The starting design is a nanobody modelled against a DUF4176 domain-containing protein from Weissella minor.

Target: MELASFNEMKGTIMELEYLPLGSVVKLKGGDAELMIIGRLPIMSNEEQSEALVYDYMACLDPVGVNVEEAYYFNQDDINEVVFEGYASKQEVEFQNKLAQWLVENDGKFQKGRVD

Starting nanobody: QVQLVETGGGLVQAGGSLRLSCVASGGTFRLISMGWFRQAPGKERDFVAGINWSSGKTYYQDSVKGRFTISRDNAKNTVYLQMNSLKPEDTAVYYCKAIVRDLDHPGRVLNVWGRGTLVTVSS

In silico complex, binder last:
Amino acid sequence: MELASFNEMKGTIMELEYLPLGSVVKLKGGDAELMIIGRLPIMSNEEQSEALVYDYMACLDPVGVNVEEAYYFNQDDINEVVFEGYASKQEVEFQNKLAQWLVENDGKFQKGRVD
Amino acid sequence: QVQLVETGGGLVQAGGSLRLSCVASGGTFRLISMGWFRQAPGKERDFVAGINWSSGKTYYQDSVKGRFTISRDNAKNTVYLQMNSLKPEDTAVYYCKAIVRDLDHPGRVLNVWGRGTLVTVSS
Repeated sequence: MELASFNEMKGTIMELEYLPLGSVVKLKGGDAELMIIGRLPIMSNEEQSEALVYDYMACLDPVGVNVEEAYYFNQDDINEVVFEGYASKQEVEFQNKLAQWLVENDGKFQKGRVD
Repeated sequence: QVQLVETGGGLVQAGGSLRLSCVASGGTFRLISMGWFRQAPGKERDFVAGINWSSGKTYYQDSVKGRFTISRDNAKNTVYLQMNSLKPEDTAVYYCKAIVRDLDHPGRVLNVWGRGTLVTVSS
């Protein structure tokens, strides 16, 4: 275990705000392994109900995408990162766009909650 | 597991009224929204009306505005559709749909459908 020096040596794992796609996590209070398939998803439905934003959308590993269910949660809901997905050079550029999107859309969406 | 049960369908003459009900039960869940869809023979399932569970805000397909009213009873996990001034083109199987957060599985959000209730409007 490195004291604080690992974090000070940054550049080995990118300082991305969000986990890369394909990351597998477990949430607080659950045992399911969830594969991240989206960042900053907006959960709304065909009924045009009020939209909610979350940090992540995921599917159940190894089931994959299911039109009748999905997992929506935030960074604070994550208990464990089981696997950190692939982060290409394009991922860094994409997450800069996500950060810009957050600034441009501040206050337009209610933050969703797990509980 | 969460189930939806519709009631209130039947045969009615044009100009008449019906009130549909849908109860969500089973499991431990939090309602996000509930609503109604309908499917006439040979047609795709169409949105009719919806209600956001926390805010109570309502939404309607243009063809039913002014004639249909969606409402809810929070304590009973029940949504209603009051259908007035019914027309033969309203004939369809009416389906209840709910979007719920499954509290037994952290993070999980489900789309749940009822079995449907037939509404027949005779001319």

Numbering runs sequentially along each chain, without an antibody scheme. The binder's CDR3 loop forms backbone hydrogen bonds with the target's Glu68, Ala70 and Tyr72, along a strand edge. CDR2 and the framework meet the acidic target loop around Glu47, while CDR1 reaches the target's Met43 and C-terminal tail.

All structures and outcomes here are computed, with none measured. Each variant mutates the template, the best binder so far, and is compared with it.

Problem: In CDR3, Asn111 shares a backbone hydrogen bond with the target's Glu68. Does Asn111Glu improve predicted binding?

Solution: No, predicted binding is far worse. The pose shifts, and Glu111 finds no stable partner. Repulsion from the target's Glu68 and Glu69 is a likely cause.

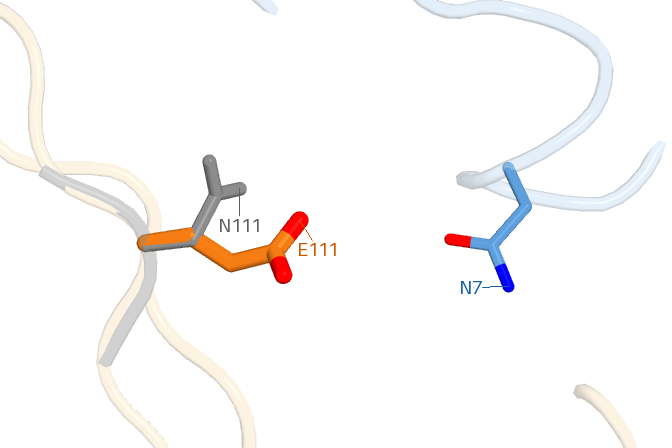
Asn111Glu, with the old binder overlaid on the new pose, showing the old side chain in gray, the new in orange and target Asn7 in blue. Only one of the repeated predictions is pictured each time, with dashes for its possible hydrogen bonds; the text follows the consensus of the predictions, so the two can differ.

Problem: Would one anticipate weaker predicted binding from Asn111Tyr, at that same position beside the target's Glu68?

Solution: No; better binding is predicted, and this variant becomes the template. Tyr111 keeps the backbone bond and lies against the target's Glu68 and Glu69. Its ring probably adds contact surface without bringing negative charge.

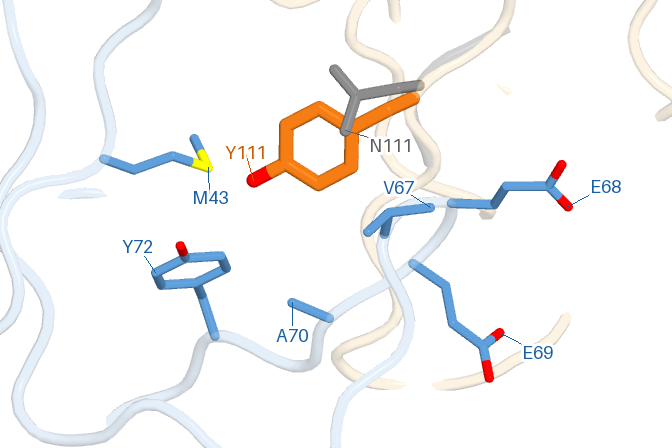
Asn111Tyr with target Glu68, Glu69 and Ala70.

Problem: CDR3's Pro106 rests on the target's Leu27, Gly29 and Gly30, and Tyr111 on its Glu68 and Glu69. Would Pro106Met with Tyr111His disrupt modelled binding?

Solution: Yes, severe disruption is predicted. The binder docks differently, with Met106 at the target's Glu104 and His111 at its Glu15. Losing proline's rigidity or tyrosine's packing could be responsible.

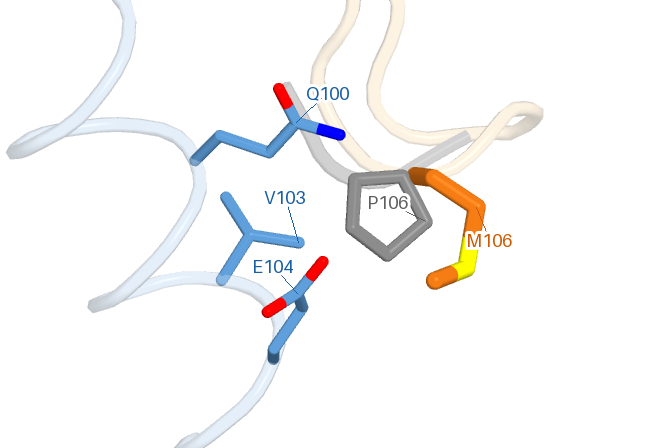
Pro106Met with target Gln100, Val103 and Glu104, the old binder overlaid on the new pose.

Problem: Ile51 in CDR2 has no stable target contact, while Gly107 in CDR3 bonds backbone to backbone with the target's Tyr72. Might Ile51Val with Gly107Asn be expected to bind more poorly?

Solution: Yes, poorer binding is expected. In a different pose, Val51 grazes the target's Met14, and Asn107 its Asn96 and Gln100. A side chain at 107 may obstruct strand pairing, though this pair cannot establish that.

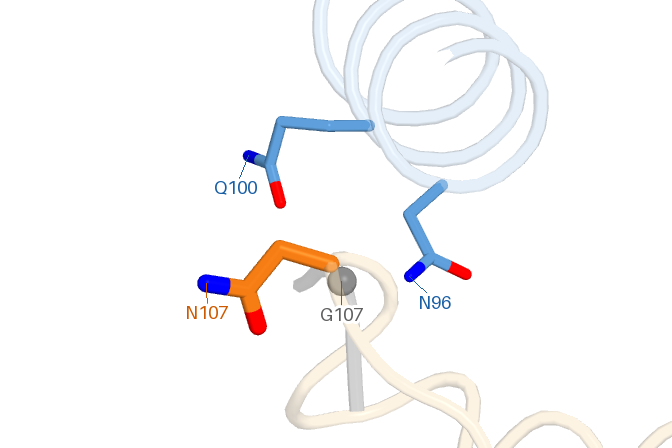
Gly107Asn with target Asn96 and Gln100, the old binder overlaid on the new pose.

Problem: CDR3's Arg101 packs against the target's Tyr54 and Val114, hydrogen-bonding to Tyr54 and to the backbone of target Tyr72, Arg113 and Val114. Is Arg101Glu predicted to outperform the template?

Solution: No, it is predicted to underperform badly, and no reliable pose emerges. Arginine can donate hydrogen bonds to several backbone carbonyls at once. Glutamate cannot, which probably removes an anchor.

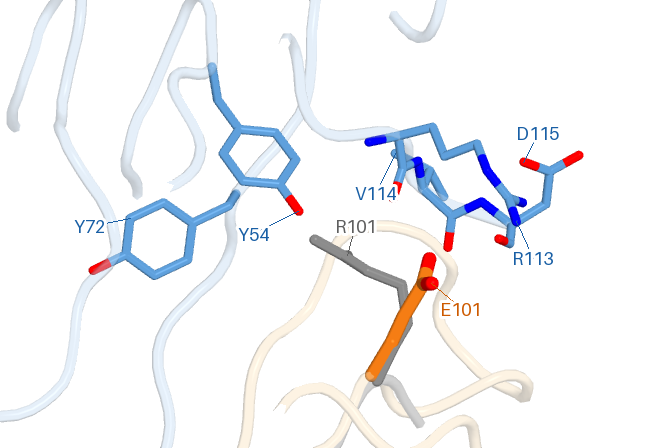
Arg101Glu overlaid on the earlier pose, with target Tyr54, Tyr72, Arg113 and Val114.

Problem: His105 in CDR3 makes no lasting target contact. What does His105Arg do to predicted affinity?

Solution: It leaves predicted affinity about unchanged, so His105 stays. Arg105 only brushes the target's Ala32, Leu60 and Tyr71, suggesting a peripheral position.

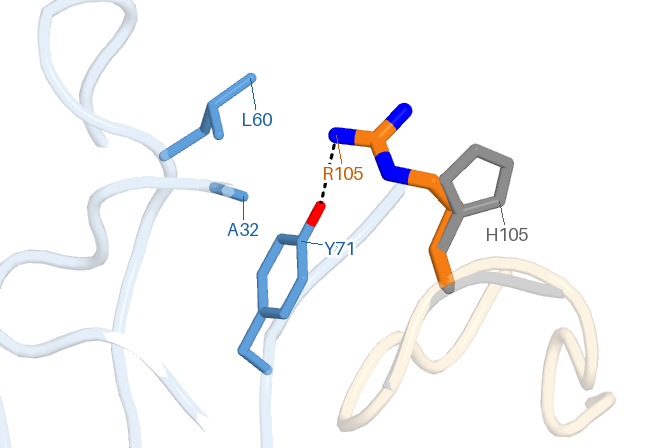
His105Arg with target Ala32, Leu60 and Tyr71.

Problem: CDR3's Val109 sits against the target's Met43 and Tyr72 and shares a backbone bond with its Ala70. Does Val109Met improve predicted binding?

Solution: No, it is predicted to bind worse. Met109 keeps those contacts and reaches the target's Tyr54, while binder Ile99 replaces binder Ile32 against target Met43. The longer chain may crowd its neighbours, and branched valine generally suits a strand better.

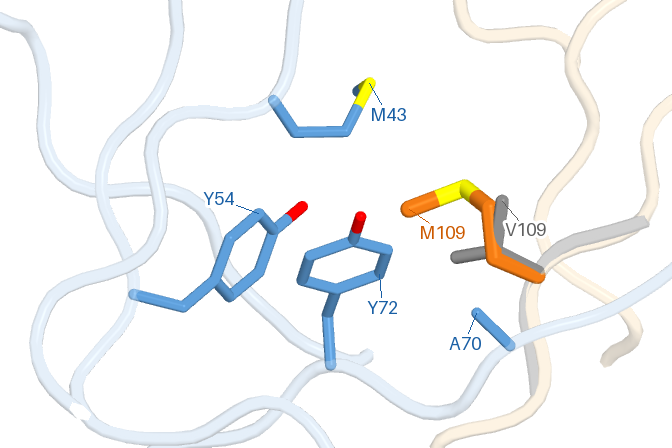
Val109Met with target Met43, Tyr54, Ala70 and Tyr72.

Problem: Ser54 in CDR2 has no steady partner, and Ile99 in CDR3 leans on the target's Asn45. Would one anticipate weaker predicted binding from Ser54Asp with Ile99Thr?

Solution: No; better binding is predicted, and both mutations enter the template. Thr99 keeps the Asn45 contact and hydrogen-bonds to the target's Glu47, while binder Ser33 now bonds to both. Asp54 has no steady contact in this model. A small hydroxyl plausibly suits this polar loop, but neither mutation is tested alone.

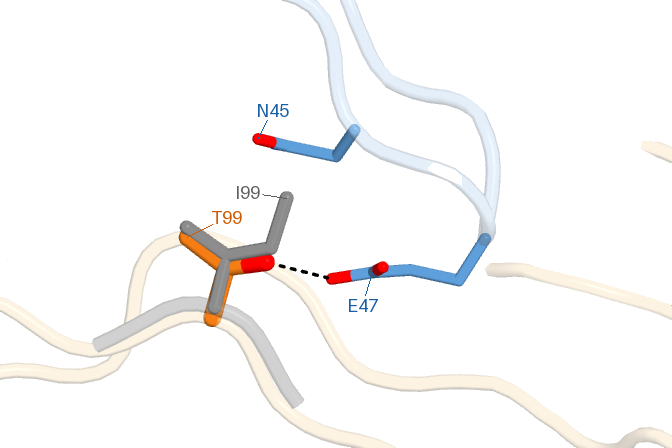
Ile99Thr with target Asn45 and Glu47.

Problem: Arg30 in CDR1 hydrogen-bonds to the backbone of the target's Arg113 and Asp115. Would Arg30Asn disrupt modelled binding?

Solution: No, predicted binding looks about the same, and Arg30 stays. Asn30 merely skims the target's Asp115. The lost bonds may be worth little, or be offset by removing a positive charge near the target's Arg113.

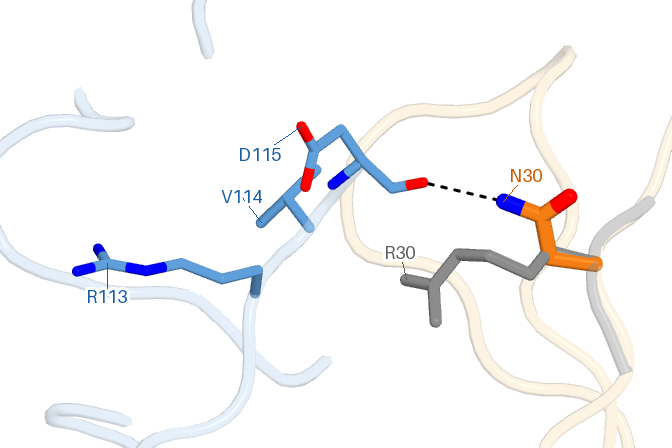
Arg30Asn with target Arg113, Val114 and Asp115.

Problem: Pro106 still covers the target's Leu27, Gly29 and Gly30, and Tyr111 its Glu68 and Glu69. Might Pro106Gln with Tyr111Lys be expected to bind more poorly?

Solution: Yes, much poorer binding is expected. Gln106 moves onto the target's Gly30 and Ala32 and bonds to its Asp31 backbone, while Lys111 hardly touches the target. Binder Gly107 loses its bond to target Tyr72, so the strand pairing seems to loosen, through either mutation or both.

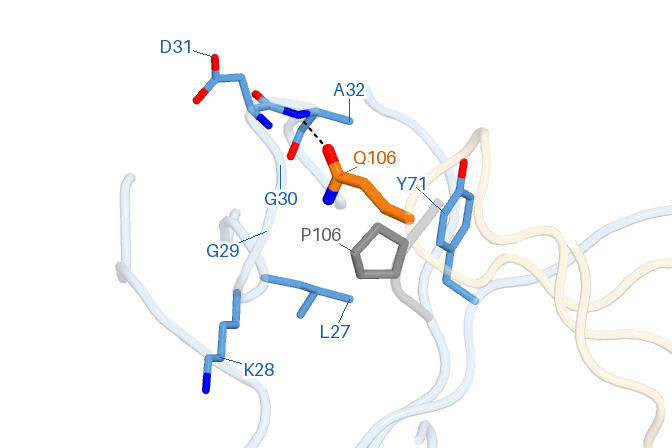
Pro106Gln with target Leu27, Gly30, Asp31 and Ala32.

Problem: Tyr59 in CDR2 lies against the target's Gln48 and Ser49 and bonds to its Glu50 backbone. Is Tyr59Lys predicted to outperform the template?

Solution: Yes, it is predicted to outperform, and becomes the template. Lys59 hydrogen-bonds to the backbone of the target's Glu46 and packs against its Ser49. A flexible, positive side chain probably suits this acidic loop, even without a salt bridge.

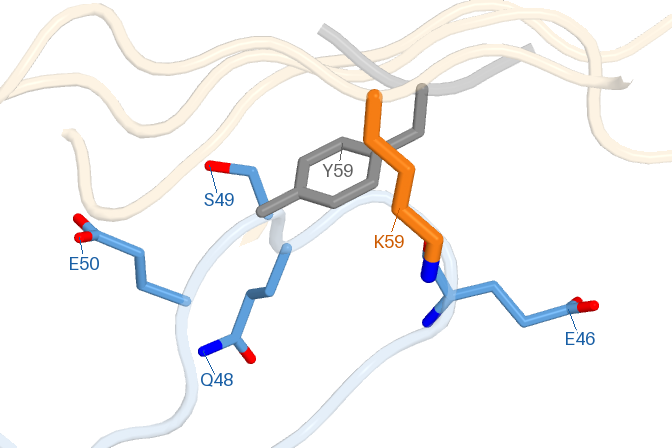
Tyr59Lys with target Glu46, Gln48, Ser49 and Glu50.

Problem: Gly35, at the end of CDR1, lightly touches the target's Glu47. What does Gly35Ala do to predicted affinity?

Solution: It lowers predicted affinity. Ala35 presses against Glu47, and binder Ser33 loses its hydrogen bond to that glutamate. Even a methyl group appears to take space the target loop needs.

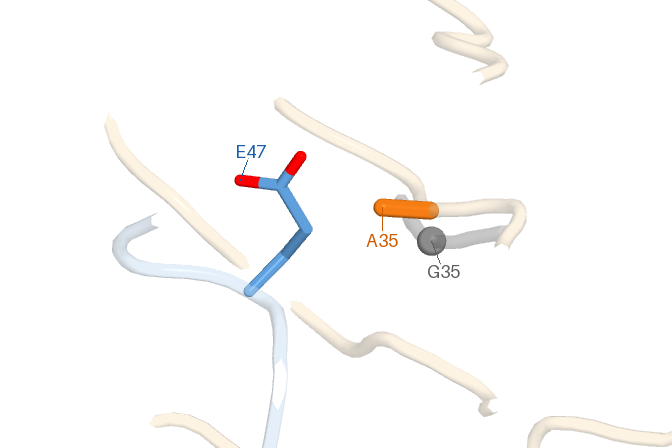
Gly35Ala with target Glu47.

Problem: CDR2's Lys57 lies along the target's Ser49 and Glu50, bonding to Ser49 through its own backbone. Does Lys57Ser improve predicted binding?

Solution: No, predicted binding stays about the same, and Lys57 is kept. Ser57 retains the backbone bond and the Glu50 contact, and adds a side-chain bond to Ser49. Lysine's charge seems dispensable here.

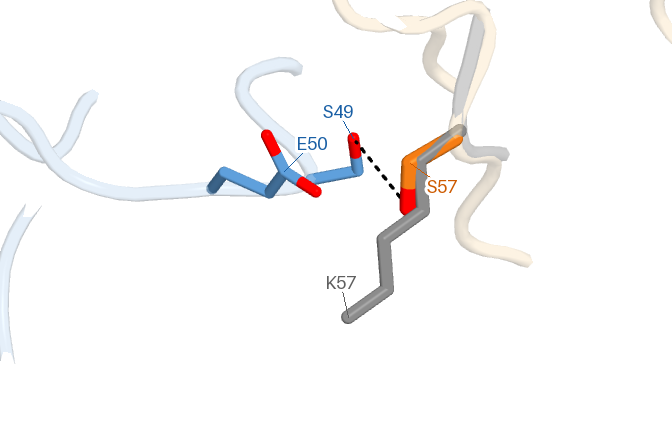
Lys57Ser with target Ser49 and Glu50.

Problem: Gly107 pairs its backbone with the target's Tyr72. Would one anticipate weaker predicted binding from Gly107Val?

Solution: Yes, far weaker binding is predicted. The backbone bond disappears, and Val107 packs against the target's Leu27, which binder Pro106 no longer touches. As the asparagine variant also suggests, this position probably needs glycine's small size or backbone freedom.

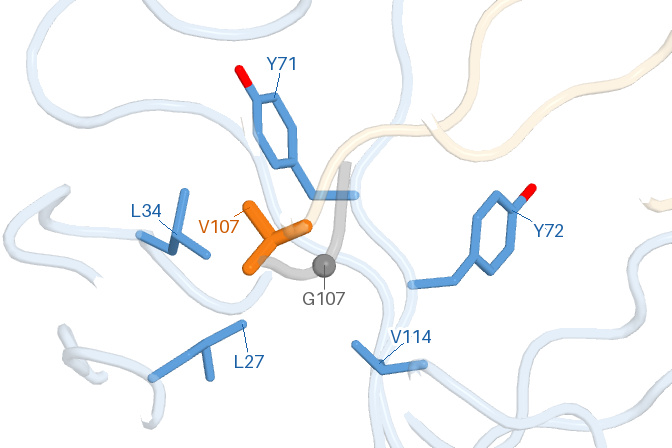
Gly107Val with target Leu27, Tyr71 and Tyr72.

Problem: Ser33 in CDR1 bonds to the target's Glu47 and touches its Gln48. Tyr111 now rests on target Asn45 as well as Glu68 and Glu69. Would Ser33Gly with Tyr111Asp disrupt modelled binding?

Solution: Yes, binding is predicted to suffer. Gly33 only grazes the loop. Asp111 bonds to target Asn45, but loses the backbone bond and sits near the like-charged target Glu47. Both the missing hydroxyl and the repulsion could contribute.

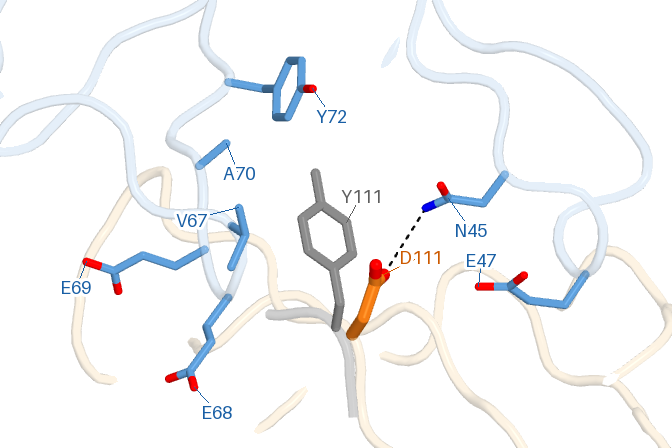
Tyr111Asp with target Asn45, Glu47, Glu68 and Glu69.

Problem: CDR1's Ile32 contacts the target's Met43, while CDR3's Arg108 forms a salt bridge with target Glu69 and lies on target Tyr71. Might Ile32Ala with Arg108Ala be expected to bind more poorly?

Solution: Yes, much poorer binding is expected. The pose shifts, Ala32 loses steady contact, and Ala108 keeps only Tyr71. A hydrophobic contact and a charge pair vanish together, so their separate costs are unknown.

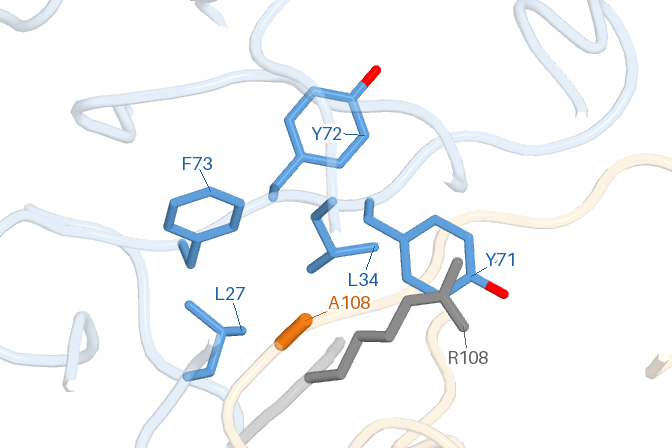
Arg108Ala with target Tyr71 and Tyr72, the old binder overlaid on the new pose.

Problem: Gly35 borders the target's Glu47, and Tyr111 covers its Asn45, Glu68 and Glu69. Is Gly35Lys with Tyr111Gln predicted to outperform the template?

Solution: No, it is predicted to underperform by a wide margin. Lys35 forms a salt bridge with target Glu46, but binder Ser33 loses its Glu47 bond, as with alanine at 35. Gln111 holds only target Glu68. Crowding and reduced packing may together outweigh the new charge pair.

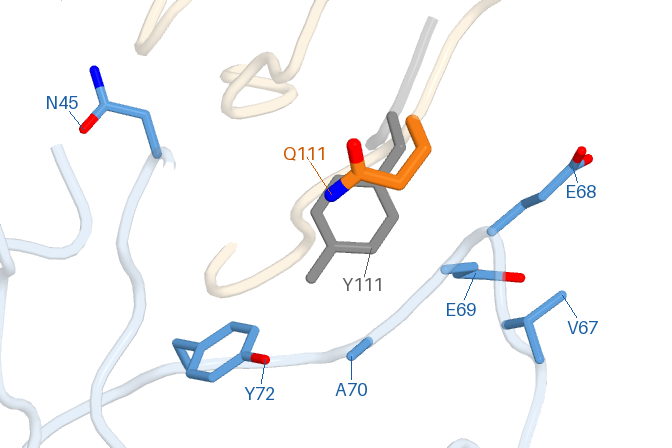
Tyr111Gln with target Asn45, Glu68 and Glu69.

Problem: Gly50 in CDR2 just reaches the target's Glu47. What does Gly50Glu do to predicted affinity?

Solution: It lowers predicted affinity sharply. The new glutamate only brushes the target's Asn45, Glu46 and Glu47, and binder Ser33 lets go of Glu47. Added bulk and negative charge probably both disturb the acidic loop.

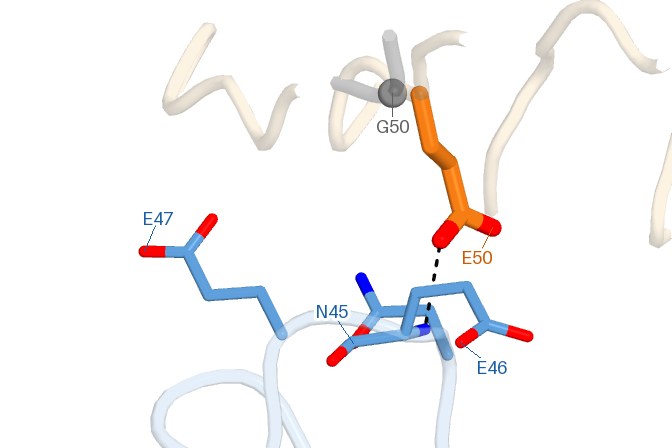
Gly50Glu with target Asn45, Glu46 and Glu47.

Problem: Does Gly50Asn, at that same spot by the target's Glu47, improve predicted binding?

Solution: No, it is predicted to bind worse. Asn50 packs against Glu47 and bonds to target Ser49, yet binder Ser33 again loses its hold. The smaller penalty than glutamate's suggests that bulk is costly here and negative charge adds to the cost.

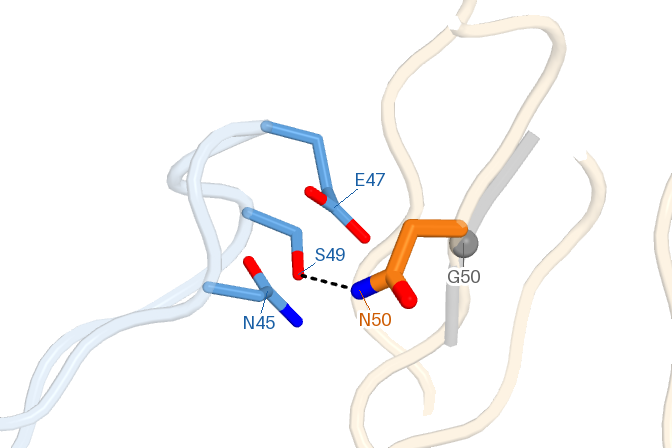
Gly50Asn with target Asn45, Glu47 and Ser49.

The best design overall is the template carrying Ser54Asp, Tyr59Lys, Ile99Thr and Asn111Tyr. It is predicted to bind far better than the start, with a confidently modelled interface. In this model, binder Asp54 forms a salt bridge with target Arg113, and binder Lys97 forms one with target Glu47.

Final nanobody: QVQLVETGGGLVQAGGSLRLSCVASGGTFRLISMGWFRQAPGKERDFVAGINWDSGKTKYQDSVKGRFTISRDNAKNTVYLQMNSLKPEDTAVYYCKATVRDLDHPGRVLYVWGRGTLVTVSS

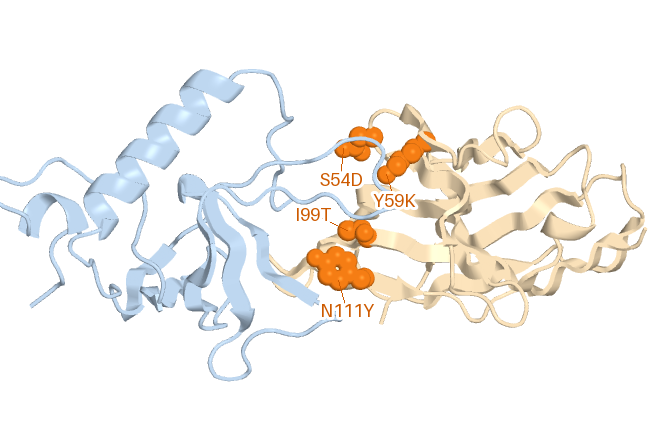
The final complex, with the target pale blue, the binder pale orange and side chains that differ from the start as orange spheres.

Along the target's strand edge, the predictions favor a CDR3 that preserves backbone pairing through glycine at 107, compact valine at 109 and tyrosine at 111, whose ring covers target Glu68 and Glu69. Binder Arg101 appears to anchor the loop by donating hydrogen bonds between the strand and the tail. Binder Pro106, Arg108 and Ile32 are worth keeping, although they are changed only in paired mutations.

At the target's acidic loop, the predictions favor lysine at binder position 59, glycines at 35 and 50 to leave room for target Glu47, and probably small hydroxyls at 33 and 99 to bond with it. Binder positions 30, 57 and 105 tolerate the substitutions tried. The models argue against acidic side chains at 50, 101 and 111, against filling the space at the three glycines, and against new contacts that displace existing hydrogen bonds.